Designing a minibinder for the competence protein ComK

The target is ComK, a competence protein from the Bacillaceae, and the binder is a small helical protein of 63 residues.

Target sequence: MEGLLTVKILEHYQINERTMAIIPANQLNYQSIVIEAEVKLYIKKTPFEIIKRGCLENFSSYEGRRDAVTHLTGYKRKVPIPISVHRNIFVFPTHAVKDLDCCWIFYHHVESIVEQKPNIKQSVILFKDGSEFIVNVSKSELLKQLERTTFLLSLVR

Starting binder sequence: DLEYAFQKFRQTGNADEFYEALDDLGVSDDDFAEFLIENGYDPQELAPYFAPDLADTLLKAQQ

Modelled complex:
């Protein structure tokens, strides 16, 4: 028995140090799947709503954080976001923020990126806990997001 | 339409409007580099007109 009948759906999710990824689900009863090390959580809110709430819970809006990162780095598209510098919570989007396919990947949980052969438009994200997630973005594009987030870290530490 | 958006950018110089168009079209930085090559443009010559991360992709693009 799979799906809505067996799945506990949460109204809200609080981003924390265990958060590994926030994935769009686009289902009738839940809009996001949140991946933590040992669990998947099903959340009514969209990925971007979860990000915006996480930003506010860490004392500044998403827009303010985005503007600050743009000021420091010059990045204008798919801008990585420091949810909390002192907690080491940094996240980057896989697509344009308004894209229905946009996932949010938490930088410090990523071990490596590999191609999903033979489909070079997909990648496998290997997390440090050994779990894997397939995303519809090329390895080149994801490695770019990792590099951009690494650079941001170098500026704010 | 990517061609239309790019020609509009060439006419206006409005990079922010162009980036928004790329996002609306779902065009990645690599996709845009590929578009330039396929349409006879030199990505490396165009790189200085763009923000650092797109510019870097264009500078690394190969024929």
């Amino acid at each position: 028995m799979e799906g809505l009948l067996t799945v506990k759906i949460l109204e809200h999710y609080q981003i924390n140090e265990r958060t590994m990824a926030i994935i769009p689900a686009n289902q009738l009863n839940y809009q996001s799947i949140v991946i933590e090390a040992e669990v998947k959580l099903y959340i009514k809110k969209t990925p971007f709503e979860i990000i915006k709430r996480g930003c506010l819970e860490n004392f500044s809006s998403y827009e303010g954080r985005r503007d600050a990162v743009t000021h420091l780095t010059g990045y204008k598209r798919k801008v990585p976001i420091p949810i909390s510098v002192h907690r080491n919570i940094f996240v980057f989007p896989t697509h344009a923020v308004k894209d229905l396919d946009c996932c949010w990947i938490f930088y410090h949980h990523v071990e490596s990126i590999v191609e999903q052969k033979p489909n070079i438009k997909q990648s496998v994200i290997l997390f440090k806990d050994g779990s894997e997630f397939i995303v519809n973005v090329s390895k080149s594009e994801l490695l770019k997001q990792l590099e951009r987030t690494t650079f941001l870290l170098s500026l704010v530490r | 339409d990517l061609e239309y958006a790019f020609q509009k950018f060439r006419q206006t110089g409005n990079a922010d409007e162009f980036y928004e168009a790329l996002d609306d079209l779902g065009v990645s930085d690599d996709d845009f580099a590929e578009f330039l090559i396929e349409n006879g443009y030199d990505p490396q010559e165009l790189a200085p007109y763009f923000a650092p991360d797109l510019a870097d992709t264009l500078l690394k693009a190969q024929q």

The site on ComK includes the loop from Gly74 to Lys78, a second loop around Ala96 and Lys98, and a helix carrying Ser140, Glu141, Lys144 and Arg148. Every structure and binding outcome here comes from prediction rather than measurement. Each mutant makes one substitution in the binder and is compared with the running best, which begins as the starting design.

Problem. Is this binder improved by Val27Glu, in the loop after its second helix?

Solution. It appears not; predicted binding worsens. Val27 hydrogen bonds through its backbone to the target's Arg77, while the mutant has no reliable placement on ComK. Glutamate has the same backbone atoms, so that contact does not explain the loss.

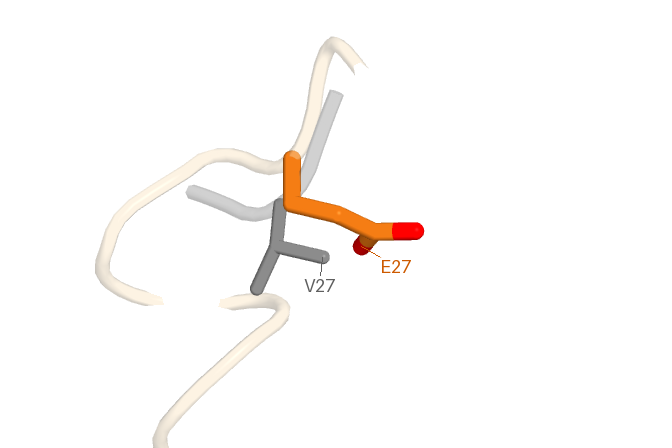
Val27Glu, with the old side chain gray and the new one orange; target residues, blue in these close-ups, are too distant to appear here. These views use one predicted model apiece and draw its polar contacts as dashes; the discussion ignores those that don't recur across predictions.

Problem. State whether Asp29Val, in the binder's third helix, is favourable or unfavourable for binding.

Solution. Unfavourable, by prediction. Asp29 forms salt bridges with the target's Arg77 and Lys144, despite lying near the like-charged Glu141. Valine removes that repulsion but cannot form either bridge, and the modelled complex becomes uncertain.

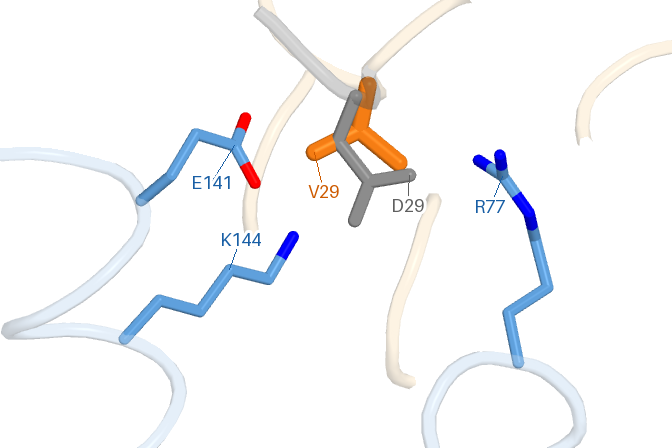
Asp29Val laid onto the earlier design's pose, with target Arg77, Glu141 and Lys144.

Problem. Does Asp30Ser, also in the third helix, favour binding or disfavour it?

Solution. It is predicted to disfavour it. Asp30 hydrogen bonds to the target's Ser140 and packs against Glu141, to which its backbone also bonds. The serine mutant finds no convincing fit, perhaps because a short hydroxyl cannot stand in for the carboxylate.

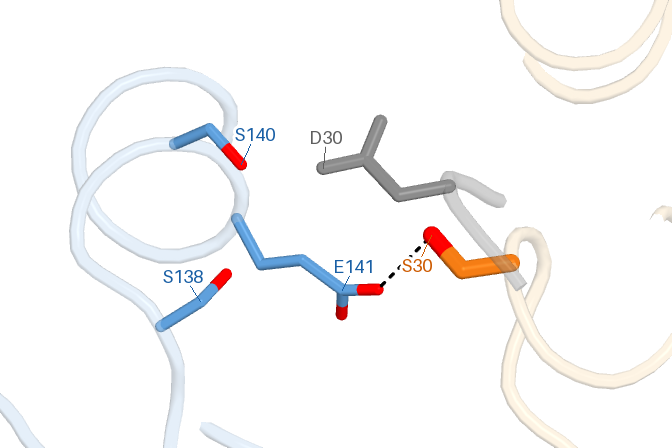
Asp30Ser, with target Ser138, Ser140 and Glu141.

Problem. In what direction, if any, would Asp30Met move binding to the target?

Solution. Downward, in the model, with no clear docking. Methionine offers more packing surface but hydrogen bonds poorly. Together with serine, it suggests that aspartate's polar contact is worth the cost of sitting near the target's Glu141.

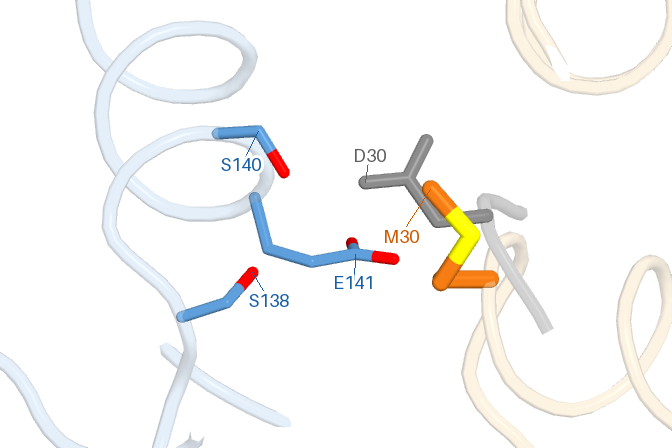
Asp30Met, with target Ser138, Ser140 and Glu141.

Problem. Is this binder improved by Pro52Glu, in its fifth helix?

Solution. It appears not; computed binding worsens. Pro52 rests against the target's Gly74, and with glutamate the binder's position is unresolved. A compact ring may suit this close approach to the target's backbone better than a flexible, charged chain.

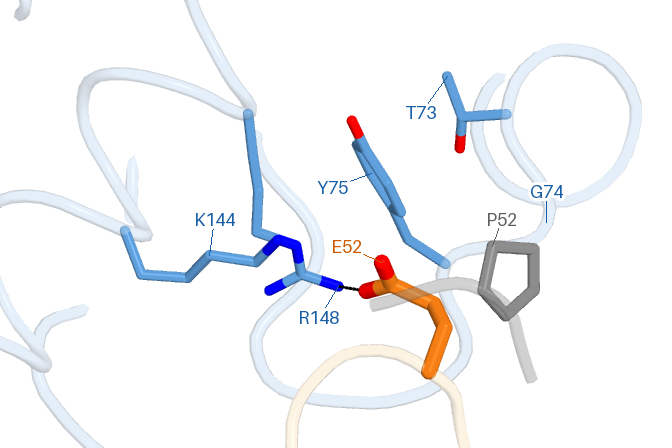
Pro52Glu, with target Thr73, Gly74, Tyr75, Lys144 and Arg148.

Problem. State whether Asp23Glu, in the second helix, is favourable or unfavourable for binding.

Solution. Unfavourable, as modelled. Asp23 makes a salt bridge with the target's Arg77 and packs against Ala96. Glutamate keeps the charge, yet no dependable complex emerges, so its extra methylene probably fits this spot poorly.

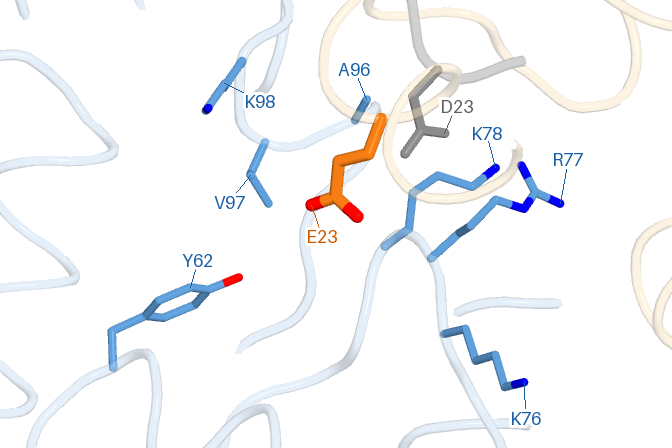
Asp23Glu, with nearby target residues including Arg77, Ala96 and Lys98.

Problem. Does Asp53Ile, in the fifth helix, favour binding or disfavour it?

Solution. The prediction is that it disfavours it. Asp53 lies against the target's Tyr75 and Arg148, forming a salt bridge with the latter. Branched, nonpolar isoleucine cannot pair with that charge, which may be why the mutant cannot be placed with confidence.

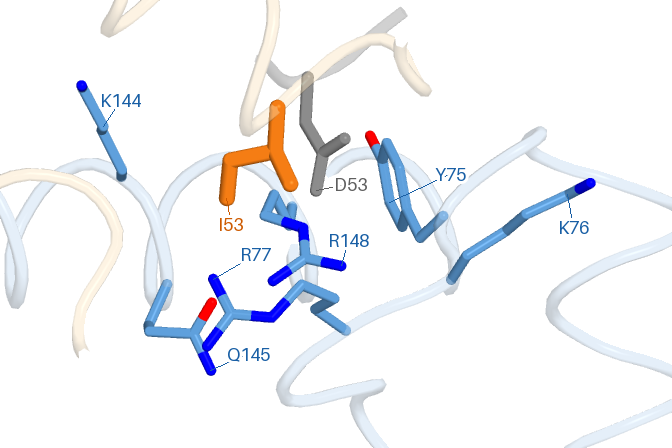
Asp53Ile, with target residues including Tyr75, Lys144 and Arg148.

Problem. In what direction, if any, would Asp53Trp move binding to the target?

Solution. Downward, by computation. An indole ring could in principle stack on the target's Tyr75 or Arg148, but no trustworthy arrangement appears. Its bulk and the missing salt bridge are both plausible causes.

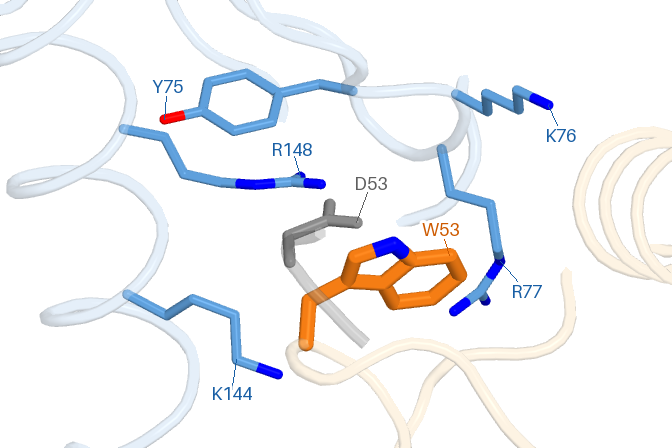
Asp53Trp, with target residues including Tyr75, Arg77 and Arg148.

Problem. Is this binder improved by Asp53Glu?

Solution. It appears not; modelled binding worsens and the docking is again uncertain. Charge alone is therefore not enough. All three replacements are larger than aspartate, suggesting that the space by the target's Tyr75 and Arg148 suits a short acid.

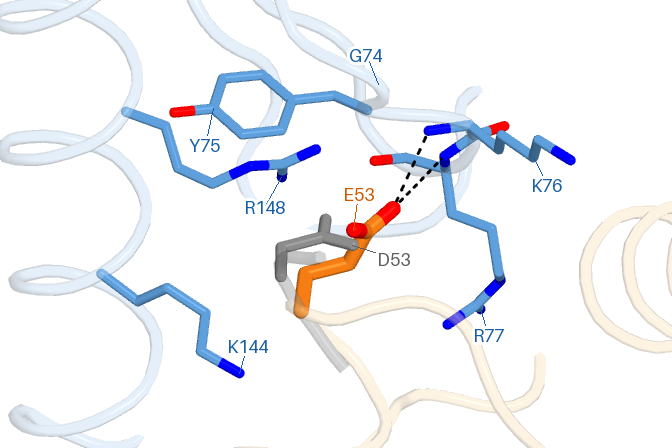
Asp53Glu, with target residues including Tyr75, Lys144 and Arg148.

Problem. State whether Pro52Gln is favourable or unfavourable for binding.

Solution. It is predicted to be unfavourable, leaving no settled complex. Neutral glutamine fares poorly as glutamate does, so the likelier cause is the loss of proline itself, with its rigid backbone and its fit against the target's Gly74.

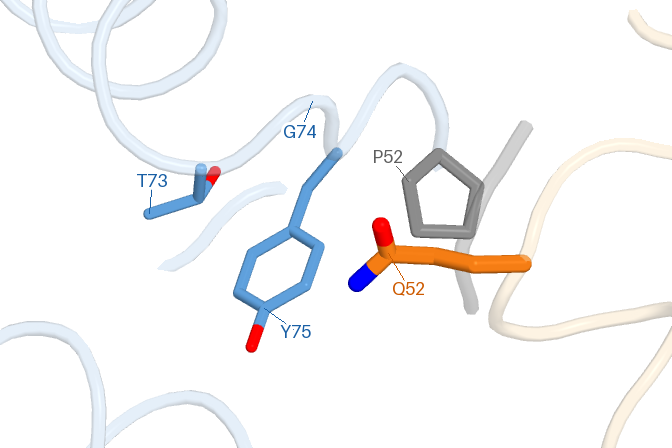
Pro52Gln, with target Thr73, Gly74 and Tyr75.

Problem. Does Asp29Gly favour binding or disfavour it?

Solution. It disfavours it in the model, which yields no firm placement. Glycine has no side chain to reach the target's Arg77 and Lys144, and it may loosen the binder's helix too.

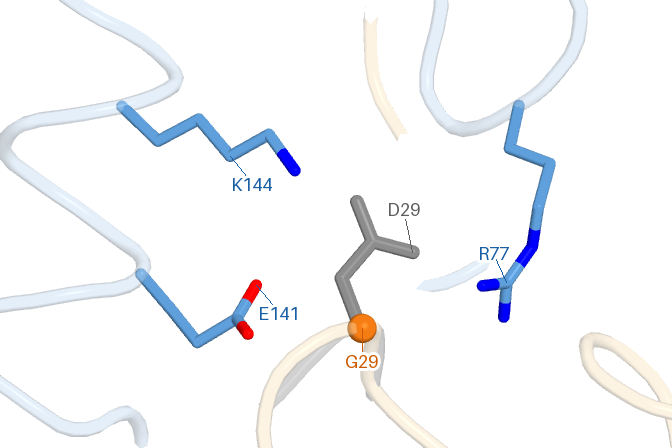
Asp29Gly laid onto the earlier design's pose, with target Arg77, Glu141 and Lys144.

Problem. In what direction, if any, would Asp29Glu move binding to the target?

Solution. Downward is the prediction, again without a credible docking. With valine, glycine and glutamate all worse, this position seems to need both the charge and the exact reach of aspartate to bridge the target's Arg77 and Lys144.

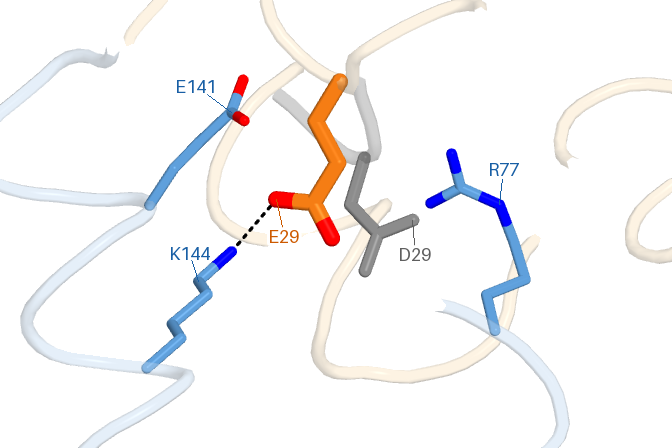
Asp29Glu, with target Arg77, Glu141 and Lys144.

Problem. Is this binder improved by Leu54Asp, in its fifth helix?

Solution. It appears so; predicted binding rises, and this mutant becomes the running best. Leu54 has no lasting contact with ComK, whereas Asp54 forms salt bridges with Lys144 and Arg148, the probable source of the gain. Elsewhere, the binder's Asp29 adds a salt bridge to Lys78 and packs against Glu141, Asp30 gains a hydrogen bond to Ser138, and Asp53 stops packing against Arg148.

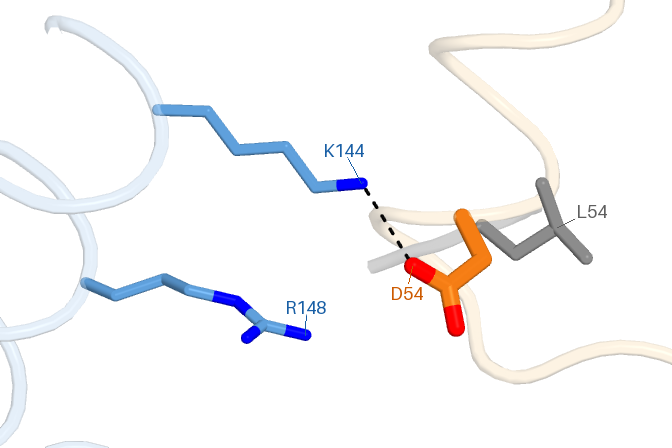
Leu54Asp, with target Lys144 and Arg148.

Problem. State whether Glu17Ala, in the second helix, is favourable or unfavourable for binding.

Solution. Favourable, by prediction, and it joins Leu54Asp in the running best. Neither residue touches ComK consistently, so contacts do not explain the gain. Alanine's preference for helices might steady the binder.

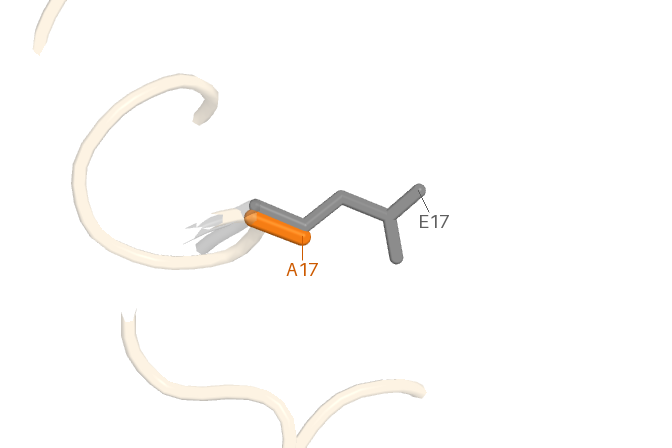
Glu17Ala, with no target residue near enough to be drawn.

Problem. Does Tyr19Asp, in the same helix, favour binding or disfavour it?

Solution. It strongly disfavours it, as computed. Tyr19 packs against the target's Lys76 and Arg77, and the mutant has no well-defined complex. Although aspartate complements their charge, these long side chains seem to need a broad ring to lie against.

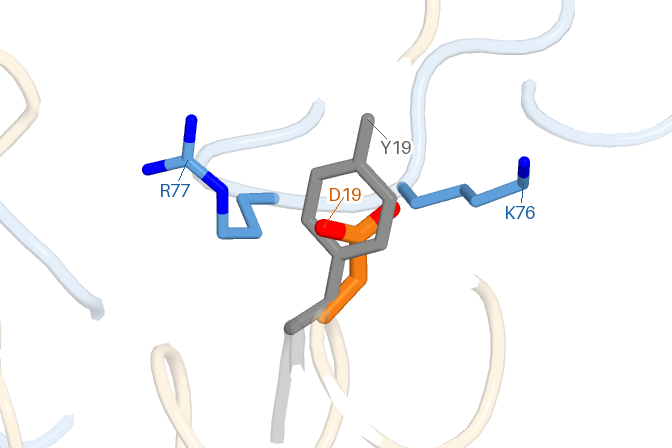
Tyr19Asp, with target Lys76 and Arg77.

Problem. In what direction, if any, would Ser28Gln, in the loop before the third helix, move binding to the target?

Solution. Upward, in the model, and the substitution is kept. In the running best, Ser28 hydrogen bonds to the target's Glu141. Gln28 instead packs against Glu141 and hydrogen bonds to Lys78 and the backbone of Thr94. Its longer reach, with an amide that both donates and accepts hydrogen bonds, probably helps it link the two target loops.

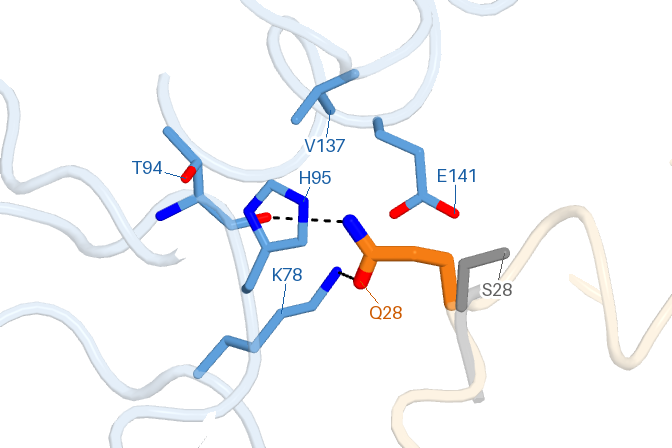
Ser28Gln, with target Lys78, Thr94, His95, Val137 and Glu141.

Problem. Is this binder improved by Thr57Tyr, in its fifth helix?

Solution. It appears so; computed binding improves, and Tyr57 enters the running best. Thr57 hydrogen bonds to the target's Lys144, while tyrosine lies across Ser140, Glu141 and Lys144. The wider packing apparently outweighs the lost bond. The binder's Asp23 also gains packing against Arg77.

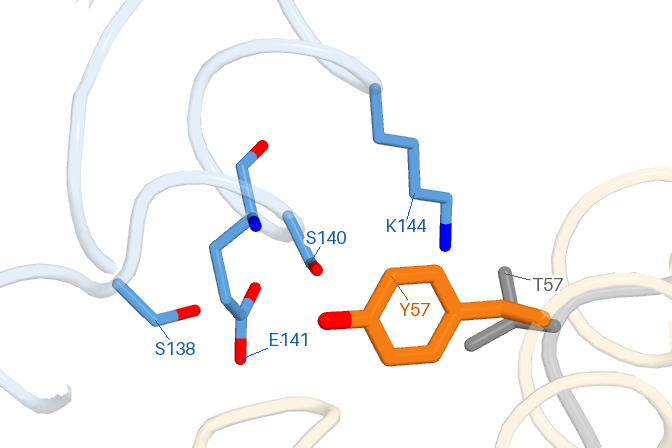
Thr57Tyr, with target Ser138, Ser140, Glu141 and Lys144.

Problem. State whether Asp23Phe is favourable or unfavourable for binding.

Solution. Very unfavourable, by prediction, with no reliable fit to ComK. Asp23 now packs against the target's Arg77 and Ala96 and keeps its salt bridge to Arg77. Phenylalanine removes the charge and adds bulk. Since glutamate is also worse, room here seems limited.

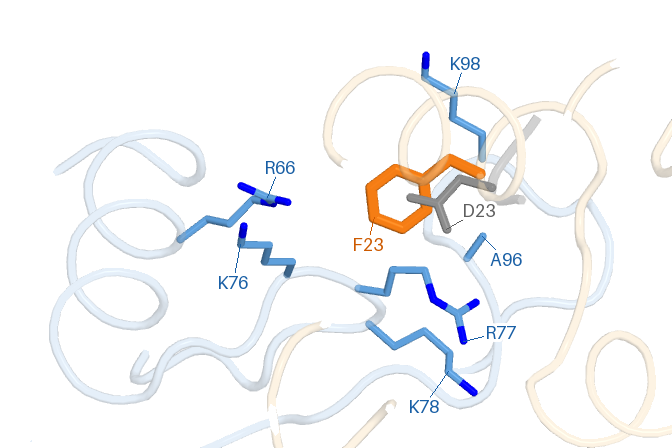
Asp23Phe, with target residues including Arg77, Ala96 and Lys98.

Problem. Does Gly26Lys, in the loop after the second helix, favour binding or disfavour it?

Solution. It is predicted to disfavour it heavily. Gly26 only grazes the target's Asp99. Lysine might pair with that acid, but the binder's placement becomes doubtful. The loop may need a backbone shape that glycine adopts easily, or the site's positive charge may repel lysine.

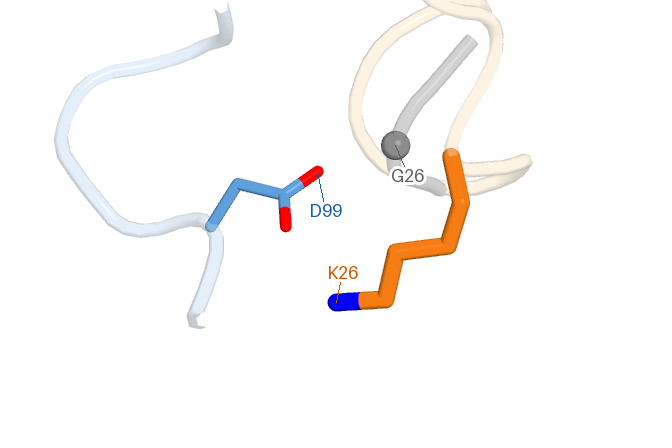
Gly26Lys laid onto the earlier design's pose, with target Asp99.

The best design overall is Glu17Ala+Ser28Gln+Leu54Asp+Thr57Tyr. Its predicted binding is far better than the starting design's, and its interface is modelled with confidence.

Final binder sequence: DLEYAFQKFRQTGNADAFYEALDDLGVQDDDFAEFLIENGYDPQELAPYFAPDDADYLLKAQQ

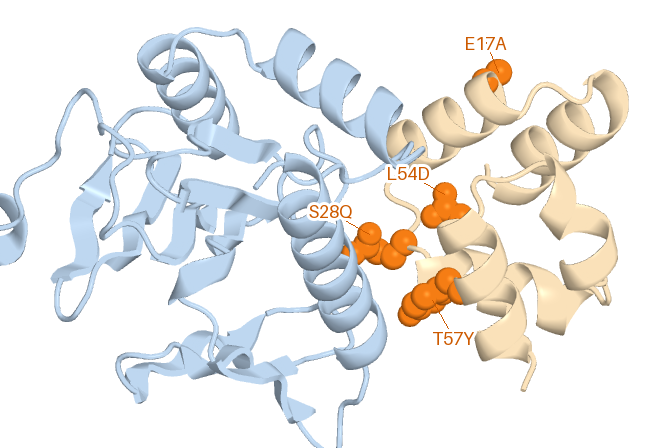
The whole final complex, with ComK pale blue, the binder pale orange and the side chains that differ from the start as orange spheres.

The predictions favour a binder that meets ComK's basic residues with short, well-placed acids. The binder's Asp23 pairs with the target's Arg77, Asp29 with Arg77, Lys78 and Lys144, Asp53 with Arg148, and Asp54 with Lys144 and Arg148, while Asp30 hydrogen bonds to Ser138. Further salt bridges, untested by substitution, join the binder's Asp16 to Lys76, Asp24 to Lys98, and Asp31 and Glu34 to Lys121.

They also favour aromatic packing from the binder's Tyr19 against Lys76 and Arg77, and from Tyr57 against Ser140, Glu141 and Lys144. Binder position 28 suits a long amide that reaches Lys78 and Thr94 and, in the final complex, rests on His95. Gly26, Val27 and Pro52 are best retained, and alanine is preferred at 17.

The changes to avoid, on these predictions, are lengthening the aspartates at 23, 29 and 53, neutralising those or Asp30, and putting lysine at 26. Negative charge is no general remedy either: it helps at 54, where it finds partners, but lowers predicted binding at 19, 27 and 52.